# Shaping a nanobody interface against the phosphatase primo-2

The target is primo-2, low molecular weight phosphotyrosine protein phosphatase 2 from Drosophila melanogaster. The site lies mostly on loops that display aromatic and acidic side chains.

Target sequence: MGKRSQKSSVLMVCVGNLCRSPIAEAVMRDLVARAGLQGEWHVESAGIEDWHSGHQPDERALNVLARHNIEYNGKARVLAPEDFLEFDYIFAMDLSNLAALRRMAPKGTTAKLLILGNFGLKPDERIIEDPYYDIGEASFEEIYRQCSIACRNFLKQARLKQIM

Starting nanobody: EVQLVESGGGLVQPGGSLTLSCAASGSTVRIYVLAWYRQAPGKKRELVAGITVSGKTKYADSVKGRFTISRDNAKNSVYLQMNSLRAEDTAVYYCAAHTFSEPHWRTDYWGQGTLVTVSS

The predicted pose of the binder on its target:
């Protein structure tokens, strides 16, 4: 009984940290809080590219979160080498994100590099597509739906210790 | 404020080629993305191609292999080379610029459009 308790930690990753990963972060954090698990889980997001470091999320992402009663105050940041050693789970939104994570991961990486949509989404919905060039908010609402299903499923599996 | 002026539209036969140009002016803010969108009658405006300041591109599936986007960062100009044109490419083509302004949020600018007609 002398070991320190440590939080489980999740990093949500997309290219710019403006559209998909802030939604995924916000949804996961909200689910953790509603389950009373905020003392046990730490959630962040980051981007593969640093073009947008310090920027607010895309307004459409913030609008979708607000419609679902989720406040988000984060700013974009770039993924750092330390993240691969400090987070238990690093989630890619799509296959291009995952490939980039694998290329960036230093030797000795302890984080599990996973596709978020592999948790509970149907095969044809597992890729959370980049909405950057889309017009309007429909794709952002779909991303919210995908993240809600995936984060809920992941949290259930993690609490049952079913994640490899 | 950013002003966008498209040129190069016109009538072309199927299988032909056309080059669209767009010049951005009136801004001291760096333009992160330049893009081409199009809108056919009765359809929604859709992405054709986008290019970042670093040269990273994205294409709609319907134009991959036929269209090429490029940009000249010194001139803030973007170009769309359209080859192997088809009747379904008929649309008004819009230049778009994505910038970030204070306090660090995305601001989008649009041109007035240039018509491309692909007709026998």
């Amino acid at each position: 009984m002398g070991k320190r308790s440590q939080k489980s930690s999740v990093l949500m990753v997309c290219v710019g940290n403006l559209c998909r990963s802030p939604i995924a972060e916000a949804v996961m954090r909200d689910l953790v809080a509603r389950a009373g698990l905020q003392g046990e889980w730490h959630v962040e997001s980051a981007g593969i590219e640093d073009w947008h470091s310090g920027h607010q999320p895309d307004e459409r992402a913030l609008n979708v979160l607000a419609r679902h009663n989720i406040e988000y105050n984060g700013k974009a940041r770039v993924l750092a080498p330390e993240d691969f050693l400090e987070f238990d789970y690093i989630f890619a939104m799509d296959l291009s994100n995952l490939a980039a994570l694998r290329r960036m991961a230093p030797k000795g990486t302890t984080a599990k590099l996973l596709i978020l949509g592999n948790f509970g989404l149907k095969p044809d919905e597992r890729i959370i597509e980049d909405p950057y060039y889309d017009i309007g908010e429909a794709s952002f609402e779909e991303i919210y739906r995908q993240c809600s299903i995936a984060c809920r499923n992941f949290l259930k599996q993690a609490r049952l210790k079913q994640i490899m | 404020e950013v002003q966008l002026v498209e040129s190069g539209g016109g009538l072309v036969q199927p299988g032909g080629s056309l080059t669209l140009s767009c010049a951005a002016s009136g801004s001291t803010v760096r333009i992160y993305v330049l893009a081409w969108y199009r809108q056919a009658p009765g359809k929604k405006r859709e992405l054709v191609a986008g290019i970042t300041v670093s040269g990273k591109t994205k294409y709609a599936d319907s134009v991959k292999g036929r269209f090429t986007i490029s940009r000249d960062n010194a001139k803030n100009s973007v170009y769309l080379q359209m080859n192997s044109l088809r009747a379904e490419d008929t649309a008004v083509y819009y230049c778009a610029a994505h910038t970030f302004s204070e306090p660090h949020w995305r601001t989008d600018y649009w041109g007035q459009g240039t018509l491309v007609t692909v007709s026998s």

All structures here are computed, and each substitution's effect is inferred from those predictions rather than measured. Numbering runs sequentially along each chain, without an antibody scheme.

At the start, the binder's CDR1 and CDR2 loops meet target E49, W51, Y132 and Y133. CDR3 also touches those tyrosines and reaches target L18, H52, H55 and D58, while framework residues cover target I135. Each step modifies the working design, the best variant so far.

## Step 1: Positions 53, 56 and 100

The binder takes V to Y at position 53, K to R at position 56 and F to W at position 100, and ranks slightly higher. All three carry forward.

In CDR2, Y53 still rests on target W51, and R56 preserves the salt bridge to target E49. In CDR3, the larger W100 keeps target L18, H52 and H55 and adds Y132, although binder H98 loses its hydrogen bond to Y132. Extra aromatic surface may help, but no single substitution can take the credit.

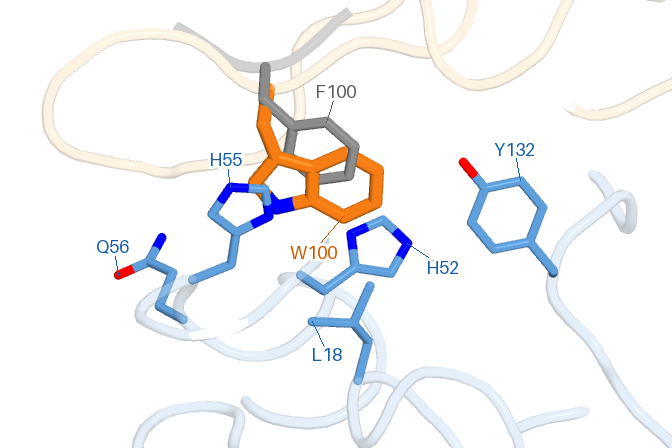
F (gray) to W (orange) at position 100, with target L18, H52, H55, Q56 and Y132 in blue. The close-ups each come from a single predicted structure, whose polar contacts are dashed; a bond that most other predictions lack is treated as absent in the text.

## Step 2: Position 105

W to E at position 105, in CDR3, probably ranks lower, and the working design stays. Tryptophan lies against target Q56, whereas glutamate hardly reaches it. A negative charge may be unwelcome near target D58, even though binder W100 gains a hydrogen bond to target H52.

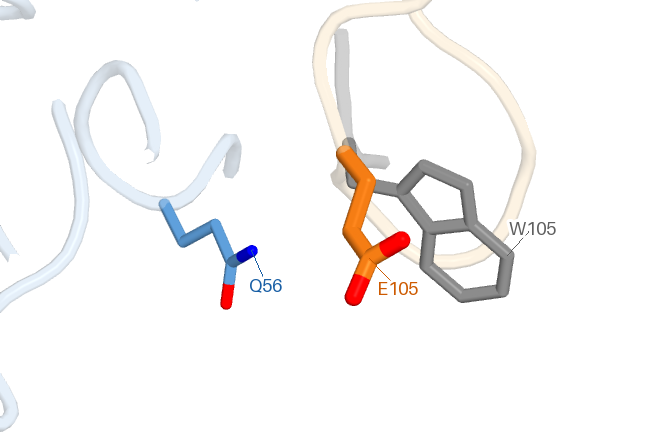
W to E at position 105, beside target Q56.

## Step 3: Position 100

With W to Q at position 100, computed binding goes down. Glutamine touches target W51 and hydrogen-bonds to W51 and H52, but gives up tryptophan's packing against L18, H52, H55 and Y132. Polar contacts seem a poor exchange for a broad ring, perhaps because polar groups must shed water to form them. W100 stays.

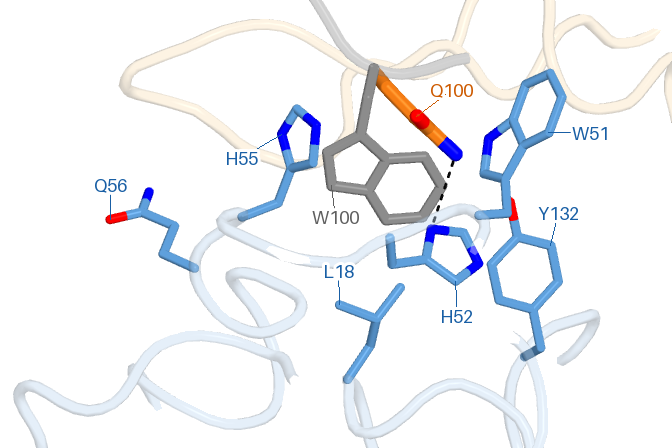
W to Q at position 100, among target L18, W51, H52, H55, Q56 and Y132.

## Step 4: Positions 53, 56 and 100

Combining Y to V at position 53, R to K at position 56 and W to M at position 100 ranks far lower, and is dropped. The modelled placement is too uncertain to read contacts from. However, this variant differs from the start only in having methionine for phenylalanine at 100. Since the start ranks just slightly below the working design, the missing ring is the likely cause.

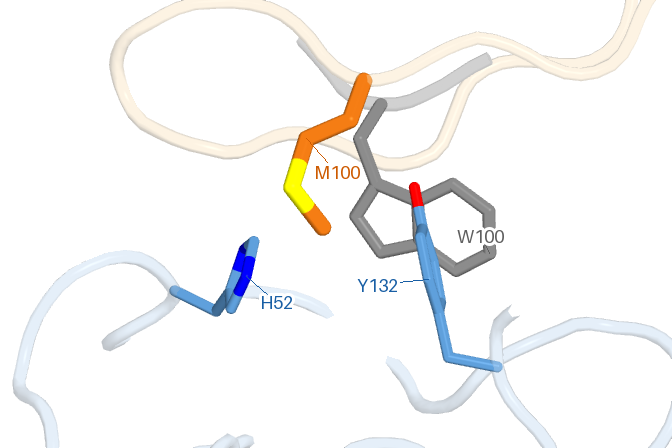
W to M at position 100 near target H52 and Y132, with the old binder laid onto the new pose.

## Step 5: Positions 53, 56 and 98

Y to V at position 53, R to K at position 56 and H to N at position 98 are together predicted to impair binding severely, and none is kept. No reliable complex emerges. In the working design, H98 in CDR3 lies against target Y132 and Y133, and asparagine may be unable to replace its ring. That remains an inference, because this substitution is never tested alone.

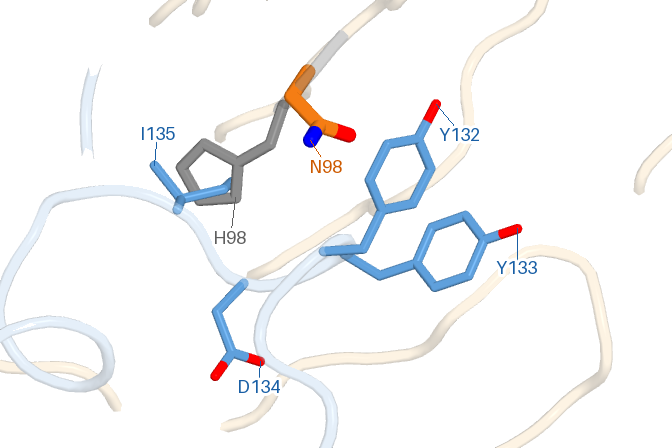
H to N at position 98 near target Y132, Y133, D134 and I135, with the old binder laid onto the new pose.

## Step 6: Position 105

W to N at position 105 leaves computed binding about the same. Asparagine maintains the contact with target Q56 and adds a hydrogen bond to the backbone of target P57. The large ring therefore looks dispensable, though the working design is unchanged.

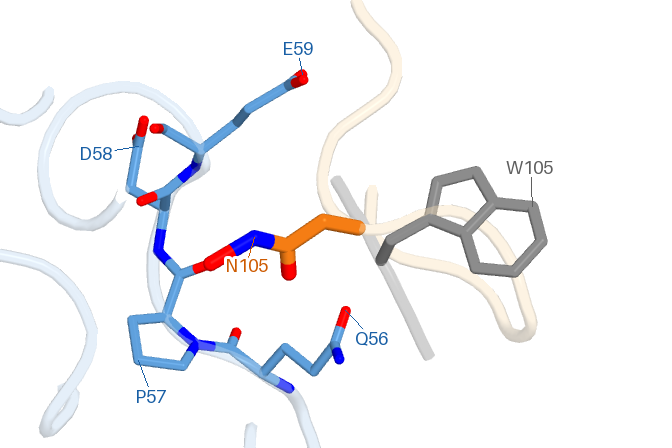
W to N at position 105, with target Q56, P57, D58 and E59.

## Step 7: Position 105

W to G at position 105 is predicted to improve binding and joins the working design. Glycine only grazes target Q56, and binder W100 loses its packing on target L18, H52 and Y132, while binder R106 settles against target D58. These contacts alone do not explain the gain. Glycine permits unusual backbone angles, so it may let CDR3 sit more comfortably.

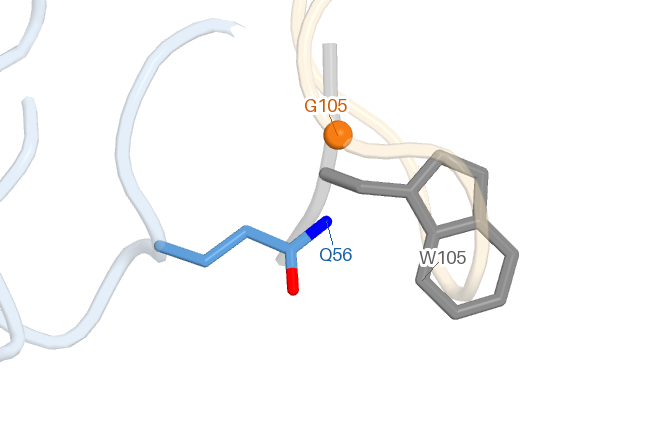
W to G at position 105, beside target Q56.

## Step 8: Position 33

After V to S at position 33, in CDR1, the ranking is essentially level, and valine is retained. Valine packs against target Y132 and Y133; serine keeps the Y133 contact and hydrogen-bonds to Y132. Binder K58 also gains a hydrogen bond to the backbone of target D130, while binder R106 loses its packing on target D58. The gains and losses may cancel.

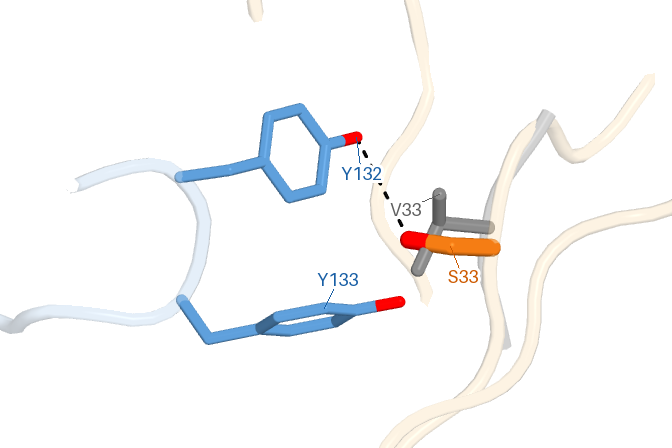
V to S at position 33, with target Y132 and Y133.

## Step 9: Position 33

V to F at position 33 sends computed binding sharply down and is set aside. The ring reaches target W51 and H52 as well as both tyrosines, but its neighbours are disturbed. Binder Y32 loses its hydrogen bond to target E49 and its contact with Y132, and binder R30 leaves target W51. Phenylalanine probably crowds this part of the interface.

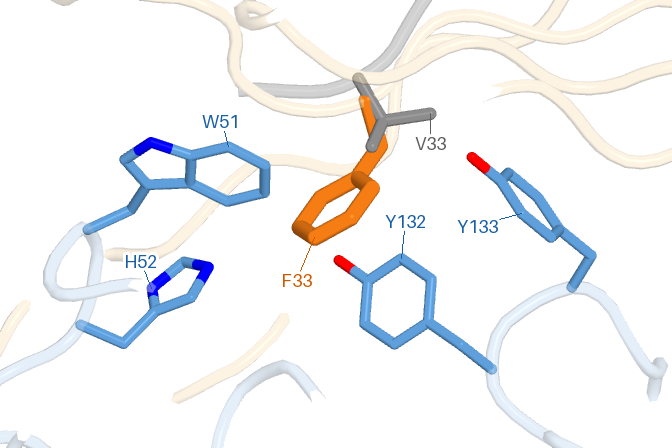
V to F at position 33, among target W51, H52, Y132 and Y133.

## Step 10: Position 32

Y to D at position 32, in CDR1, ranks lower. Tyrosine hydrogen-bonds to target E49 and touches W51, H52 and Y132, whereas aspartate retains only W51 and H52. Its shorter reach, and a negative charge near E49, plausibly account for the decline. Y32 stays.

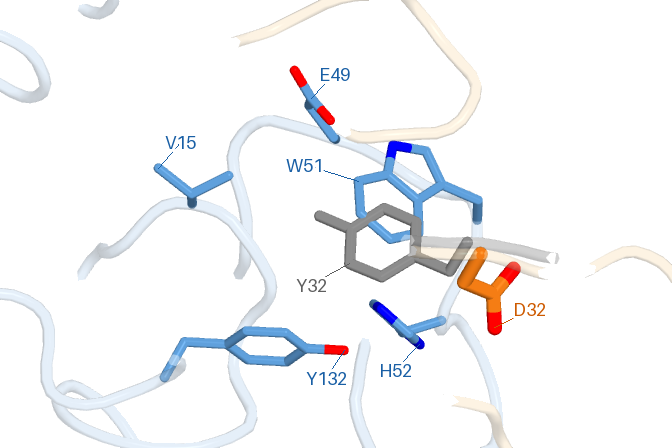
Y to D at position 32, with target V15, E49, W51, H52 and Y132.

## Step 11: Position 33

With V to A at position 33, computed binding goes up, and alanine carries forward. It gives up valine's contact with target Y132 but keeps Y133. Binder Y32 now packs against target E49, and binder K58 hydrogen-bonds to the backbone of target D130.

A smaller side chain may let the neighbours settle closer. Serine also allows the K58 bond without a net gain, perhaps because burying its hydroxyl carries a cost.

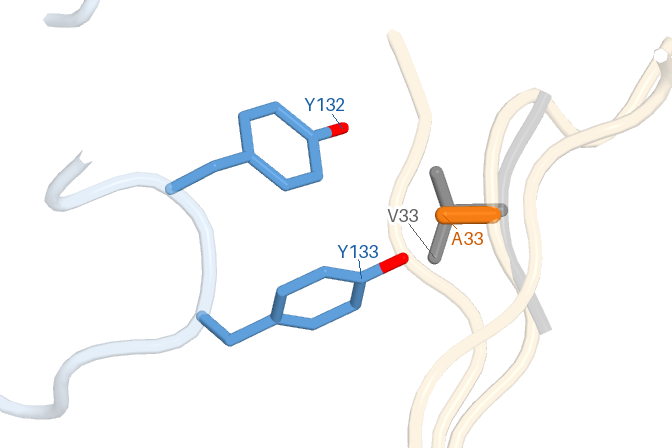
V to A at position 33, with target Y132 and Y133.

## Step 12: Position 105

G to N at position 105 is predicted to impair binding, so glycine remains. Asparagine again contacts target Q56 and the backbone of P57, but binder R106 no longer packs against target D58. This agrees with steps 6 and 7, where asparagine matches tryptophan and glycine outranks it. Loop shape may matter more here than direct contact.

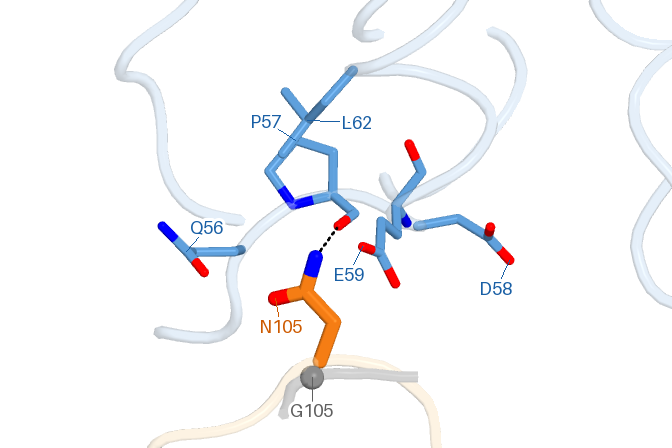
G to N at position 105, with target Q56, P57, D58, E59 and L62.

## Step 13: Position 53

The variant with Y to N at position 53 ranks lower and is not kept. Tyrosine leans on target W51, which the shorter asparagine scarcely meets. The backbone of binder I51 also loses its hydrogen bond to target Y133. Both valine and tyrosine at 53 pack against W51, suggesting that nonpolar surface suits this spot.

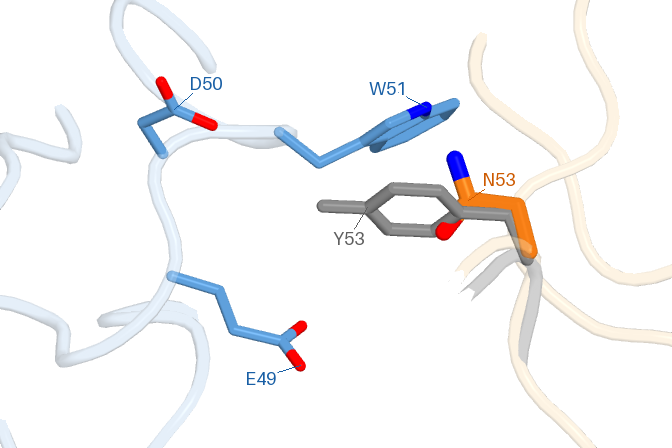
Y to N at position 53, near target E49, D50 and W51.

## Step 14: Position 100

W to T at position 100 brings computed binding down steeply, and tryptophan stays. The variant cannot be placed on the target with confidence. By now W100 packs only against target H55, which hardly explains so large a drop. Its ring may also support the shape of CDR3, consistent with the glutamine and methionine results.

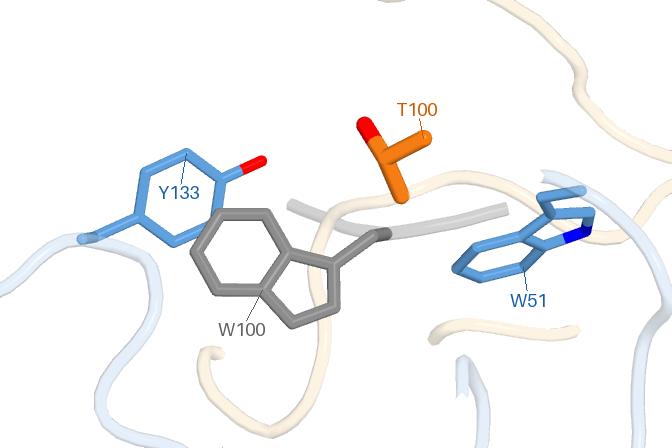
W to T at position 100 near target W51 and Y133, with the old binder laid onto the new pose.

## The final design and what the target wants

The best design overall comes from step 11. It differs from the start by A33, Y53, R56, W100 and G105, ranks far higher, and has a confidently predicted interface.

Final sequence: EVQLVESGGGLVQPGGSLTLSCAASGSTVRIYALAWYRQAPGKKRELVAGITYSGRTKYADSVKGRFTISRDNAKNSVYLQMNSLRAEDTAVYYCAAHTWSEPHGRTDYWGQGTLVTVSS

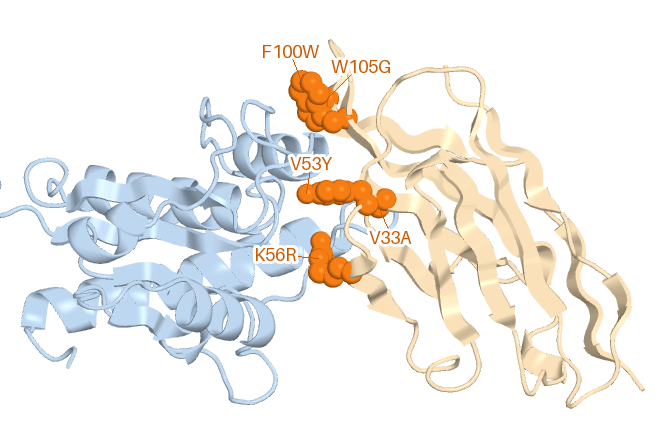
The final complex, with the target pale blue, the binder pale orange and side chains that differ from the start as orange spheres.

The predictions favor binder rings against the target's aromatic loops: Y32 on W51, H52 and Y132, Y53 on W51, a large aromatic at 100 beside H55, and probably H98 on Y132 and Y133. They also favor small residues at two binder positions, alanine at 33 and glycine at 105.

Binder R56 and R106 form salt bridges with target E49 and D58 respectively, while framework Y37, R45 and W110 cover target I135, though none of these is tested individually.

The predictions argue against bulk at binder position 33, aspartate at 32, asparagine at 53, a non-aromatic residue at 100 and probably an acid at 105. Across these variants, an added hydrogen bond is a poor guide to rank unless the surrounding residues also keep their fit.